An arginine on a loop marks the edge of an otherwise largely helical binding site on the target, an anti-sigma factor antagonist from the Terrabacteria group. The binder is a nanobody, and its framework rests against that arginine.

The target sequence: MAQQMTETSVRPVDNAASVIDILGEITARSEEQLMEAYARASGAETRVVILNFVRLDYMNSGGIGLLVTMLVRANRQKQKLCVYGLNEHYRQIFELTRLDEAIAIYDDEPAAVAGAKAS

The starting nanobody: EVQLVESGGGLVQAGGSLRLFCAASGFTVRDVVTAWLRQAPGKRREWVALILPDGDTAYAKSVKDRFTISRDNAKNTVSLQMNSLKPEDTAIYFCAKYDFGDDSVPFSWGQGTQVTVSS

This is the structural model for those sequences.
């Protein structure tokens, strides 16, 4: 395959938290892969879903729309959605749009896991 | 081009109700994520409510069960019904959409409408 747009993997990191590793791009075309990953991450005991953006190459506004969709679904399941690994460009976008108030931003995975448990 | 014009703000006593309207042009509200945000004096802008293309909604914890976001696809408008208003709801309320352009800010909002809740 010469082009890989979105790759995801799901890692439980404790009994109430799961990480979705994201590689490549998040655009509107990523919907199926991203939402399937969320469904796998969202078990009966899951209270926190963490998105790992360390290997994210690109995200457009269609992709941000998918993150908002995931936020809505997480809120219904009484889960928190948070992220780490955002580069400076995307972190600034989250802050300017105030998405950082709904989707907490952390510097790394240990911080995300610790922050999710404290809330 | 893209415009969002908020209206319906005003002065209201605590416990009262108010309905805000957002007239959109340059895009179709059904096709995008739209939102209401607010900014209280001396505070950062915060999100209030979102509505997805499929009609699903999400609310900030502070307004859940008191505020209802809805949209009228025929009139290309989004509205926010605000019930049981409290003095802490005093703010400028902004209607926003998430942009899908190449710009670094995937977000557009209008001029806002002032809501003042007196005790």
């Amino acid at each position: 395959m010469a082009q890989q747009m979105t790759e995801t993997s799901v890692r439980p990191v404790d009994n109430a938290a799961s990480v979705i590793d994201i590689l490549g791009e998040i655009t509107a075309r990523s919907e199926e892969q991203l939402m399937e990953a969320y469904a796998r991450a969202s078990g009966a005991e899951t209270r926190v879903v963490i998105l790992n953006f360390v290997r994210l190459d690109y995200m457009n506004s269609g992709g941000i729309g998918l993150l908002v969709t995931m936020l809505v679904r997480a809120n219904r399941q009484k889960q928190k959605l948070c992220v780490y690994g955002l580069n400076e460009h995307y972190r600034q976008i989250f802050e300017l749009t105030r998405l950082d108030e709904a989707i907490a931003i952390y510097d790394d995975e240990p911080a995300a896991v610790a922050g999710a448990k404290a809330s | 081009e893209v415009q969002l014009v908020e209206s319906g703000g005003g002065l209201v006593q605590a416990g009262g109700s108010l309905r805000l309207f957002c007239a959109a042009s340059g895009f179709t509200v059904r096709d995008v994520v739209t939102a209401w945000l607010r900014q209280a004096p001396g505070k950062r802008r915060e999100w209030v409510a979102l509505i997805l293309p499929d009609g699903d909604t999400a609310y900030a914890k502070s307004v859940k069960d008191r505020f209802t976001i809805s949209r009228d696809n025929a009139k290309n408008t989004v509205s926010l019904q605000m019930n049981s208003l409290k003095p802490e709801d005093t703010a400028i309320y902004f209607c926003a959409k998430y942009d899908f352009g190449d710009d670094s800010v995937p977000f557009s909002w209008g001029q806002g409408t002032q809501v003042t809740v007196s005790s």

Every structure here is computed rather than measured, and every effect on binding is a judgment drawn from how a prediction rates the interface. Residues are numbered sequentially along each chain, not by an antibody scheme.

At the start, the nanobody's Leu37, Arg44 and Arg45 surround that arginine, the target's Arg98. The CDR2 loop lies against target Thr69, Val72 and Arg76, while CDR3 reaches target Ser61, Thr97 and Leu99. Each trial changes the template, meaning the best nanobody so far, and is compared with it.

## Trial 1: Isoleucine at 98

What does Tyr98→Ile do in CDR3? Predicted affinity is much lower. The tyrosine lies against the target's Thr97 and Leu99, whereas the variant cannot be placed with confidence. A short, branched side chain probably cannot cover the same surface as the ring, and the template keeps Tyr98.

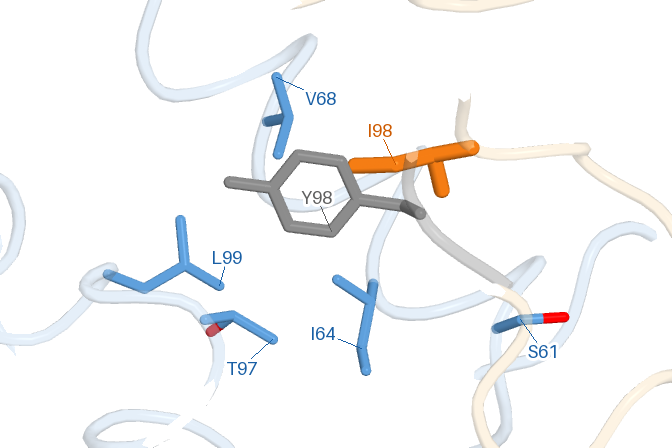
Tyr98→Ile near target Thr97 and Leu99, with the old side chain in gray, the new one in orange and target residues in blue. Here and below, any dashes link polar atoms that lie close in one sampled model; only those that persist from model to model count as bonds in the text.

## Trial 2: Neighbors in CDR3

How do Phe100→Leu and Gly101→Tyr fare together? The pair gives much lower predicted affinity and is dropped. In the template, Phe100 rests on the target's Ser61 and Gly101 grazes it; the variant has no reliable pose. Losing a ring or crowding a flexible glycine position could each be responsible.

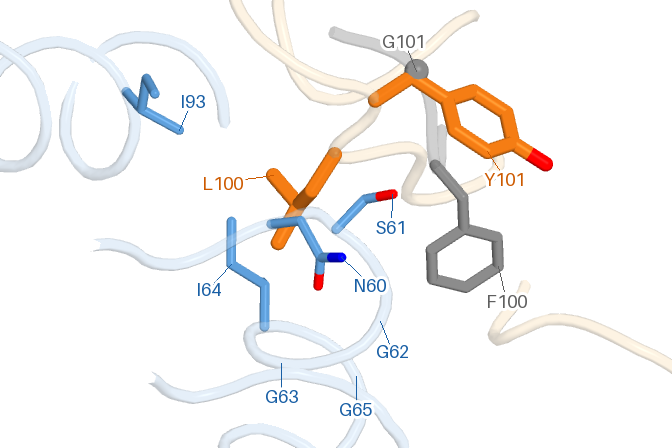
Phe100→Leu and Gly101→Tyr, laid onto the template's pose near target Asn60 through Gly65 and Ile93.

## Trial 3: Proline and aspartate

What about Tyr98→Pro with Ser104→Asp? Predicted affinity is lower, so neither is kept. The binder's Ser104 has no stable target contact, which makes the loss of tyrosine against target Thr97 and Leu99 the likelier cause. With paired changes and an uncertain pose, that remains an inference.

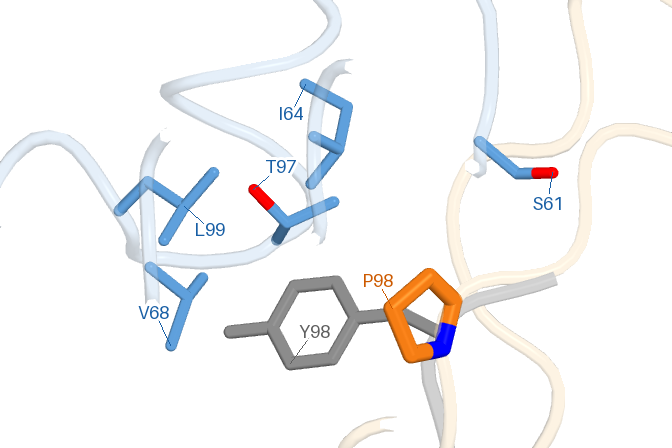
Tyr98→Pro beside target Ile64, Val68, Thr97 and Leu99.

## Trial 4: Tyrosine at 99

Does Asp99→Tyr suit CDR3? It lowers predicted affinity, and Asp99 stays. The aspartate only brushes the target's Ser61, and the tyrosine variant finds no convincing placement. So faint a contact does not explain the result, though an effect on loop shape is possible.

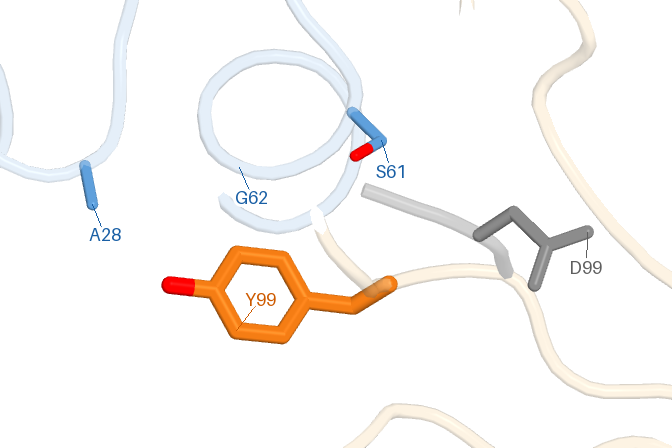
Asp99→Tyr, overlaid on the template's pose near target Ala28, Ser61 and Gly62.

## Trial 5: Phenylalanine at 98

What happens with Tyr98→Phe, which removes only a hydroxyl? Predicted affinity comes out lower. Phenylalanine could in principle cover the target's Thr97 and Leu99 as tyrosine does, yet its pose is uncertain. This suggests that the hydroxyl matters too, and the template retains it.

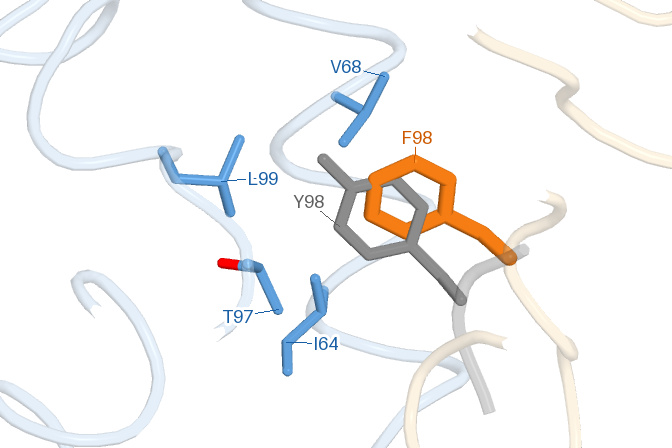
Tyr98→Phe with target Ile64, Val68, Thr97 and Leu99.

## Trial 6: Tryptophan at 56

How does CDR2 respond to Asp56→Trp? Predicted affinity is far lower, and the change is discarded. The aspartate forms a salt bridge with the target's Arg76, while the variant has no dependable pose. Tryptophan offers more surface, but that apparently cannot replace the pairing of opposite charges.

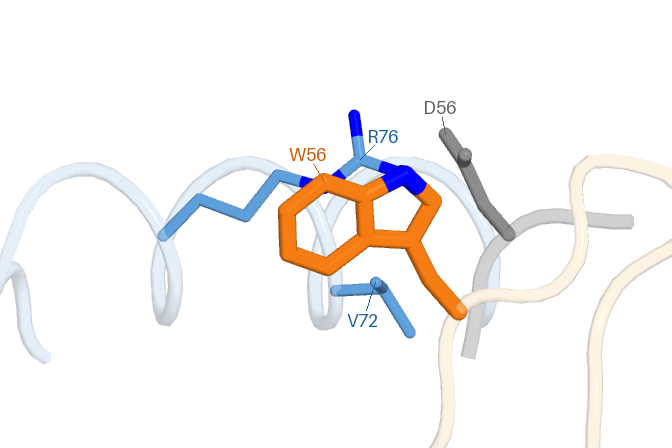
Asp56→Trp next to target Val72 and Arg76.

## Trial 7: Isoleucine at 102

What comes of Asp102→Ile in CDR3? Predicted affinity is about the same, so the template stands. The aspartate has no lasting contact, whereas the isoleucine makes a backbone hydrogen bond with the target's Ser61.

Elsewhere, binder Arg44 gains a salt bridge to target Glu101 and binder Phe107 meets target Leu96, while binder Leu52 leaves target Thr69. New contacts do not necessarily add up to a better design.

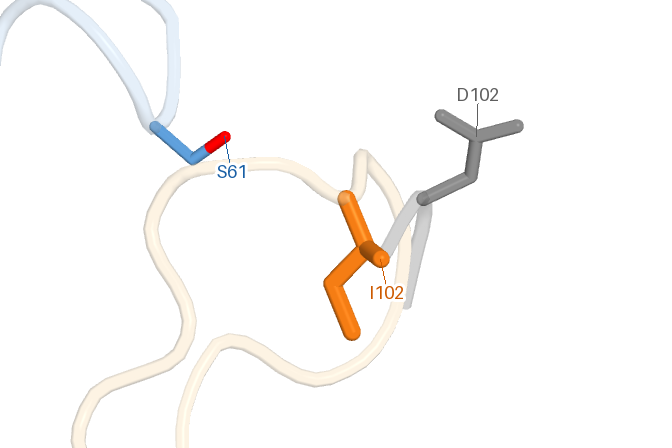
Asp102→Ile near target Ser61, with the old binder laid onto the new pose.

## Trial 8: Phenylalanine at 105

What does Val105→Phe do further along CDR3? Predicted affinity is higher, and this variant becomes the template. Valine makes no consistent contact, but phenylalanine reaches the target's Ser61, Ile64 and Ile93. Covering those nonpolar isoleucines is a plausible source of the gain.

Backbone hydrogen bonds also appear from binder Tyr59 to target Asn75 and from binder Asp102 to target Ser61, although binder Arg45 stops leaning on target Arg98.

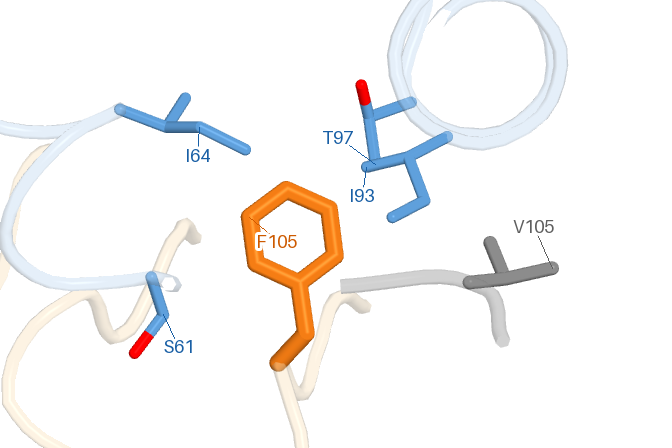
Val105→Phe among target Ser61, Ile64, Ile93 and Thr97, with the old binder laid onto the new pose.

## Trial 9: Arginine at 100

How does Phe100→Arg fare? It leaves predicted affinity lower, and Phe100 stays. In the current template, the ring sits against the target's Ser61, Ile64, Gly65 and Val68, and the residue makes backbone hydrogen bonds with target Ser61 and Gly62. Arginine merely skims target Ala28, Ser61 and Gly62, probably because a charge suits the nonpolar patch poorly.

The binder's Asp54 and Asp56 gain salt bridges to target Arg73, and its Tyr98 meets target Ile64. However, hydrogen bonds to target Asn75 and Thr97 disappear.

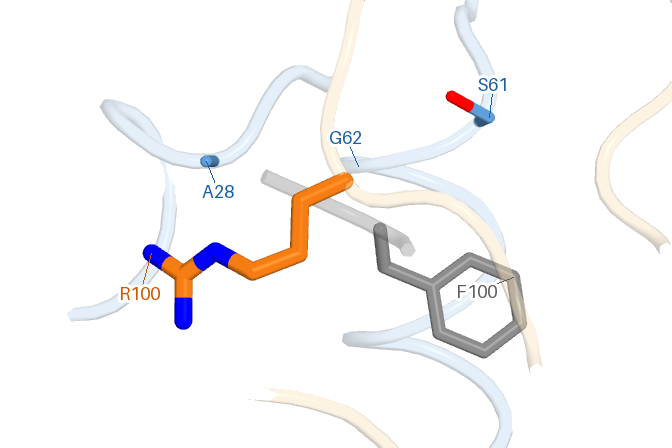
Phe100→Arg near target Ala28, Ser61 and Gly62, with the old binder laid onto the new pose.

## Trial 10: Aspartate at 106

What follows from Pro106→Asp in CDR3? Predicted affinity is much higher, and Asp106 joins Phe105 in the template. Neither proline nor aspartate touches the target steadily, so direct contacts do not explain this. Removing proline's backbone constraint may let the loop settle better, or the added charge may help.

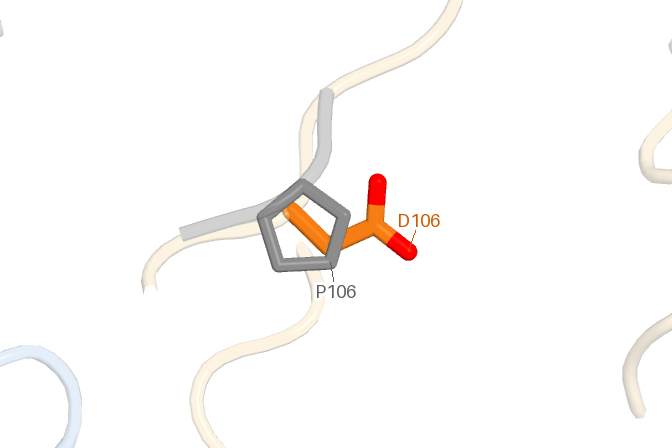
Pro106→Asp, with no target residue close enough to be drawn.

## Trial 11: Serine and leucine

What if Asp54→Ser in CDR2 accompanies Phe105→Leu in CDR3? Together they give higher predicted affinity, and both are carried forward. Position 54 has no stable contact before or after. At 105, phenylalanine by now lies against the target's Ile93 and Thr97, and leucine keeps only Thr97. These contacts do not account for the gain, and neither change can be credited alone.

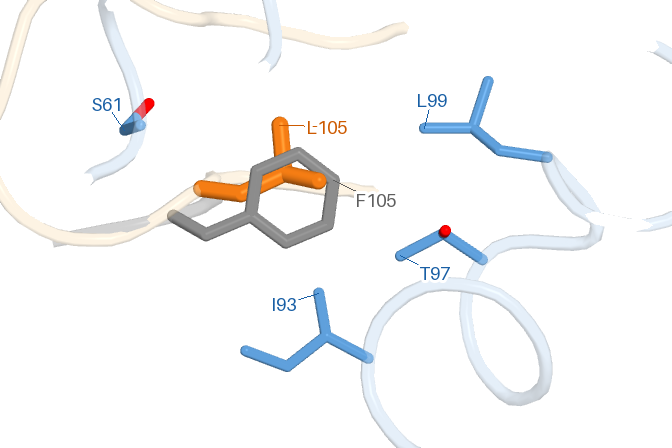
Phe105→Leu beside target Ser61, Ile93, Thr97 and Leu99.

## Trial 12: Phenylalanine at 52

Does Leu52→Phe suit CDR2? Predicted affinity is much lower, so Leu52 remains. Leucine makes a nonpolar contact with the target's Val72, while the variant cannot be positioned reliably. The larger, stiffer ring may not fit against this helix.

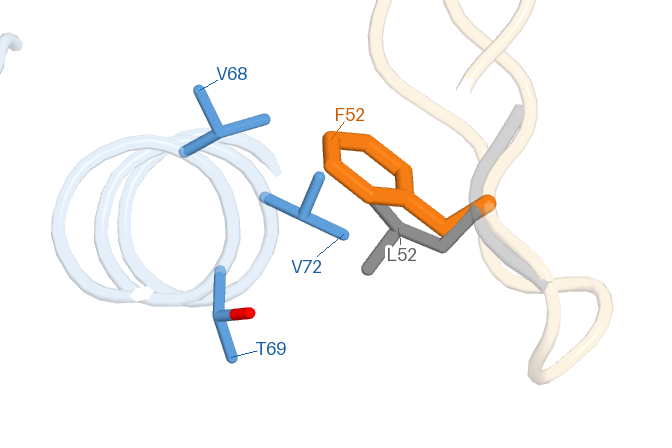
Leu52→Phe, laid onto the template's pose near target Val68, Thr69 and Val72.

## Trial 13: Arginine at 59

What is the effect of Tyr59→Arg, also in CDR2? Predicted affinity is essentially unchanged, and the template keeps tyrosine. Both residues hydrogen-bond to the target's Asn75 through their backbone, which probably explains why such different side chains perform alike.

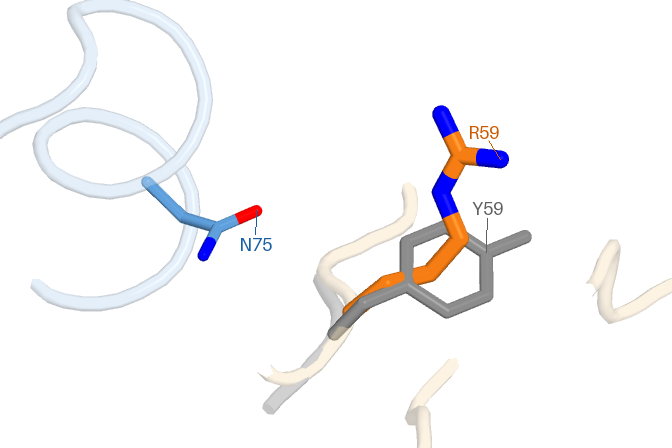
Tyr59→Arg beside target Asn75.

## Trial 14: Leucine at 100

How does Phe100→Leu do on its own? The result is far lower predicted affinity, and the change is not kept. Phenylalanine covers the target's Ser61, Ile64, Gly65 and Val68, whereas leucine yields no trustworthy pose. Being nonpolar seems insufficient here. A glycine leaves a shallow hollow on a helix, which a broad, flat ring may fill better than leucine or arginine.

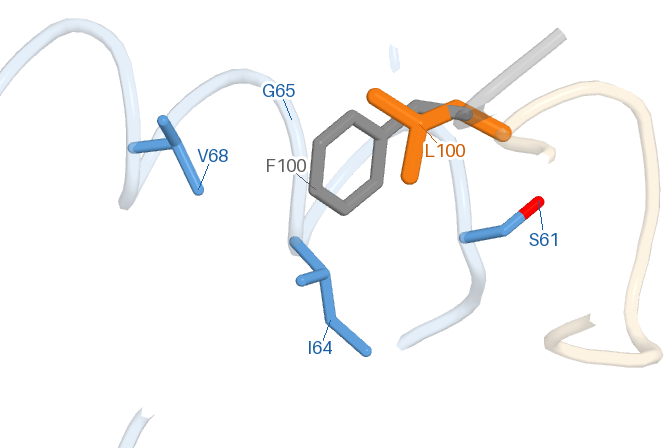
Phe100→Leu with target Ser61, Ile64, Gly65 and Val68.

## Trial 15: Arginine and asparagine

What do Asp102→Arg and Leu105→Asn do to CDR3? Predicted affinity ends up much lower, leaving the template as it is. There, Asp102 has a backbone hydrogen bond to target Ser61 and Leu105 rests on target Thr97; the variant's placement is uncertain. The charge reversal, the loss of a nonpolar side chain, or both could be the cause.

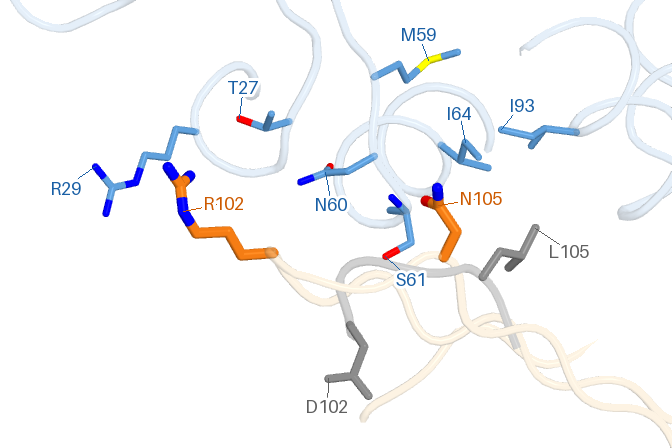
Asp102→Arg and Leu105→Asn near target residues including Arg29, Asn60, Ser61, Ile64 and Ile93.

## Trial 16: Glutamate at 98

How does Tyr98→Glu turn out? Predicted affinity is far lower, and Tyr98 stays. In this template, tyrosine lies against the target's Thr97 and Leu99 and also hydrogen-bonds to the backbone of Thr97. The variant has no clear pose, plausibly because glutamate offers neither a ring nor a hydroxyl, and its charge is costly to bury.

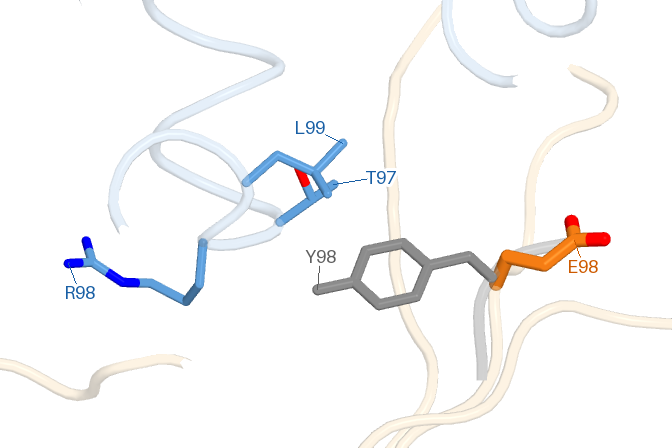
Tyr98→Glu, overlaid on the template's pose near target Thr97, Arg98 and Leu99.

## Trial 17: Threonine at 105

What does Leu105→Thr bring? It makes predicted affinity much lower and is set aside. Leucine presses on the target's Thr97, while threonine only grazes target Ser61. A new contact between binder Phe107 and target Leu96 does not compensate. Threonine is probably too short, like the original valine, and perhaps too polar.

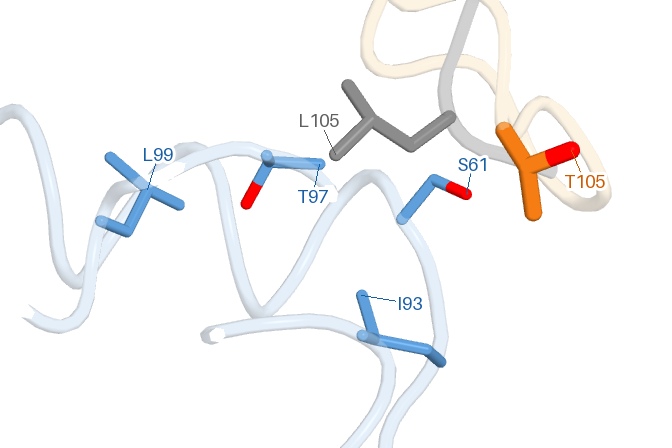
Leu105→Thr among target Ser61, Ile93, Thr97 and Leu99.

## What this target wants

The best design is the template from trial 11. It carries Asp54→Ser, Val105→Leu and Pro106→Asp relative to the start, with much higher predicted affinity and a confidently modelled interface.

Its sequence: EVQLVESGGGLVQAGGSLRLFCAASGFTVRDVVTAWLRQAPGKRREWVALILPSGDTAYAKSVKDRFTISRDNAKNTVSLQMNSLKPEDTAIYFCAKYDFGDDSLDFSWGQGTQVTVSS

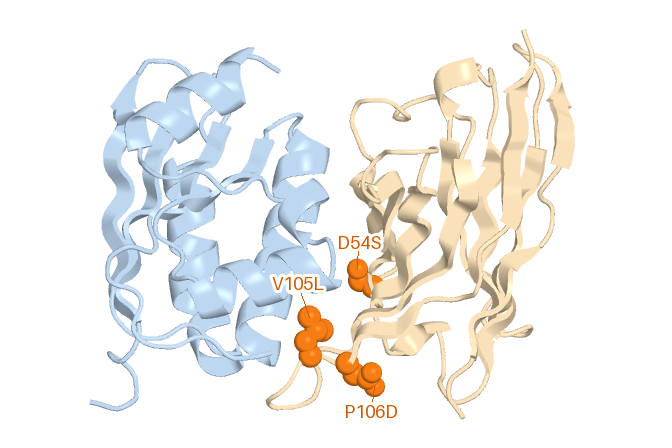
The whole final complex, with the target in pale blue, the binder in pale orange and the side chains that differ from the start as orange spheres.

The predictions favor an aromatic core in CDR3: tyrosine at 98 against the target's Thr97 and Leu99, and phenylalanine at 100 across the target helix from Ser61 to Val68. Binder position 105 does best with a sizeable nonpolar side chain, leucine or phenylalanine. At 106, aspartate is strongly preferred to proline despite having no steady contact.

In CDR2, they favor leucine at 52 against target Val72 and aspartate at 56 opposite target Arg76. The framework, untested here, completes the interface, with Leu37 and Trp109 on target Arg98, Arg44 paired with target Asp100, and Trp47 on target Glu101 and Ala102.

Binder positions that bond through the backbone appear more forgiving, with arginine tolerated at 59 and isoleucine at 102. The predictions argue against replacing either core aromatic, putting bulky rings at 52, 56 or 99, or leaving a small polar side chain at 105.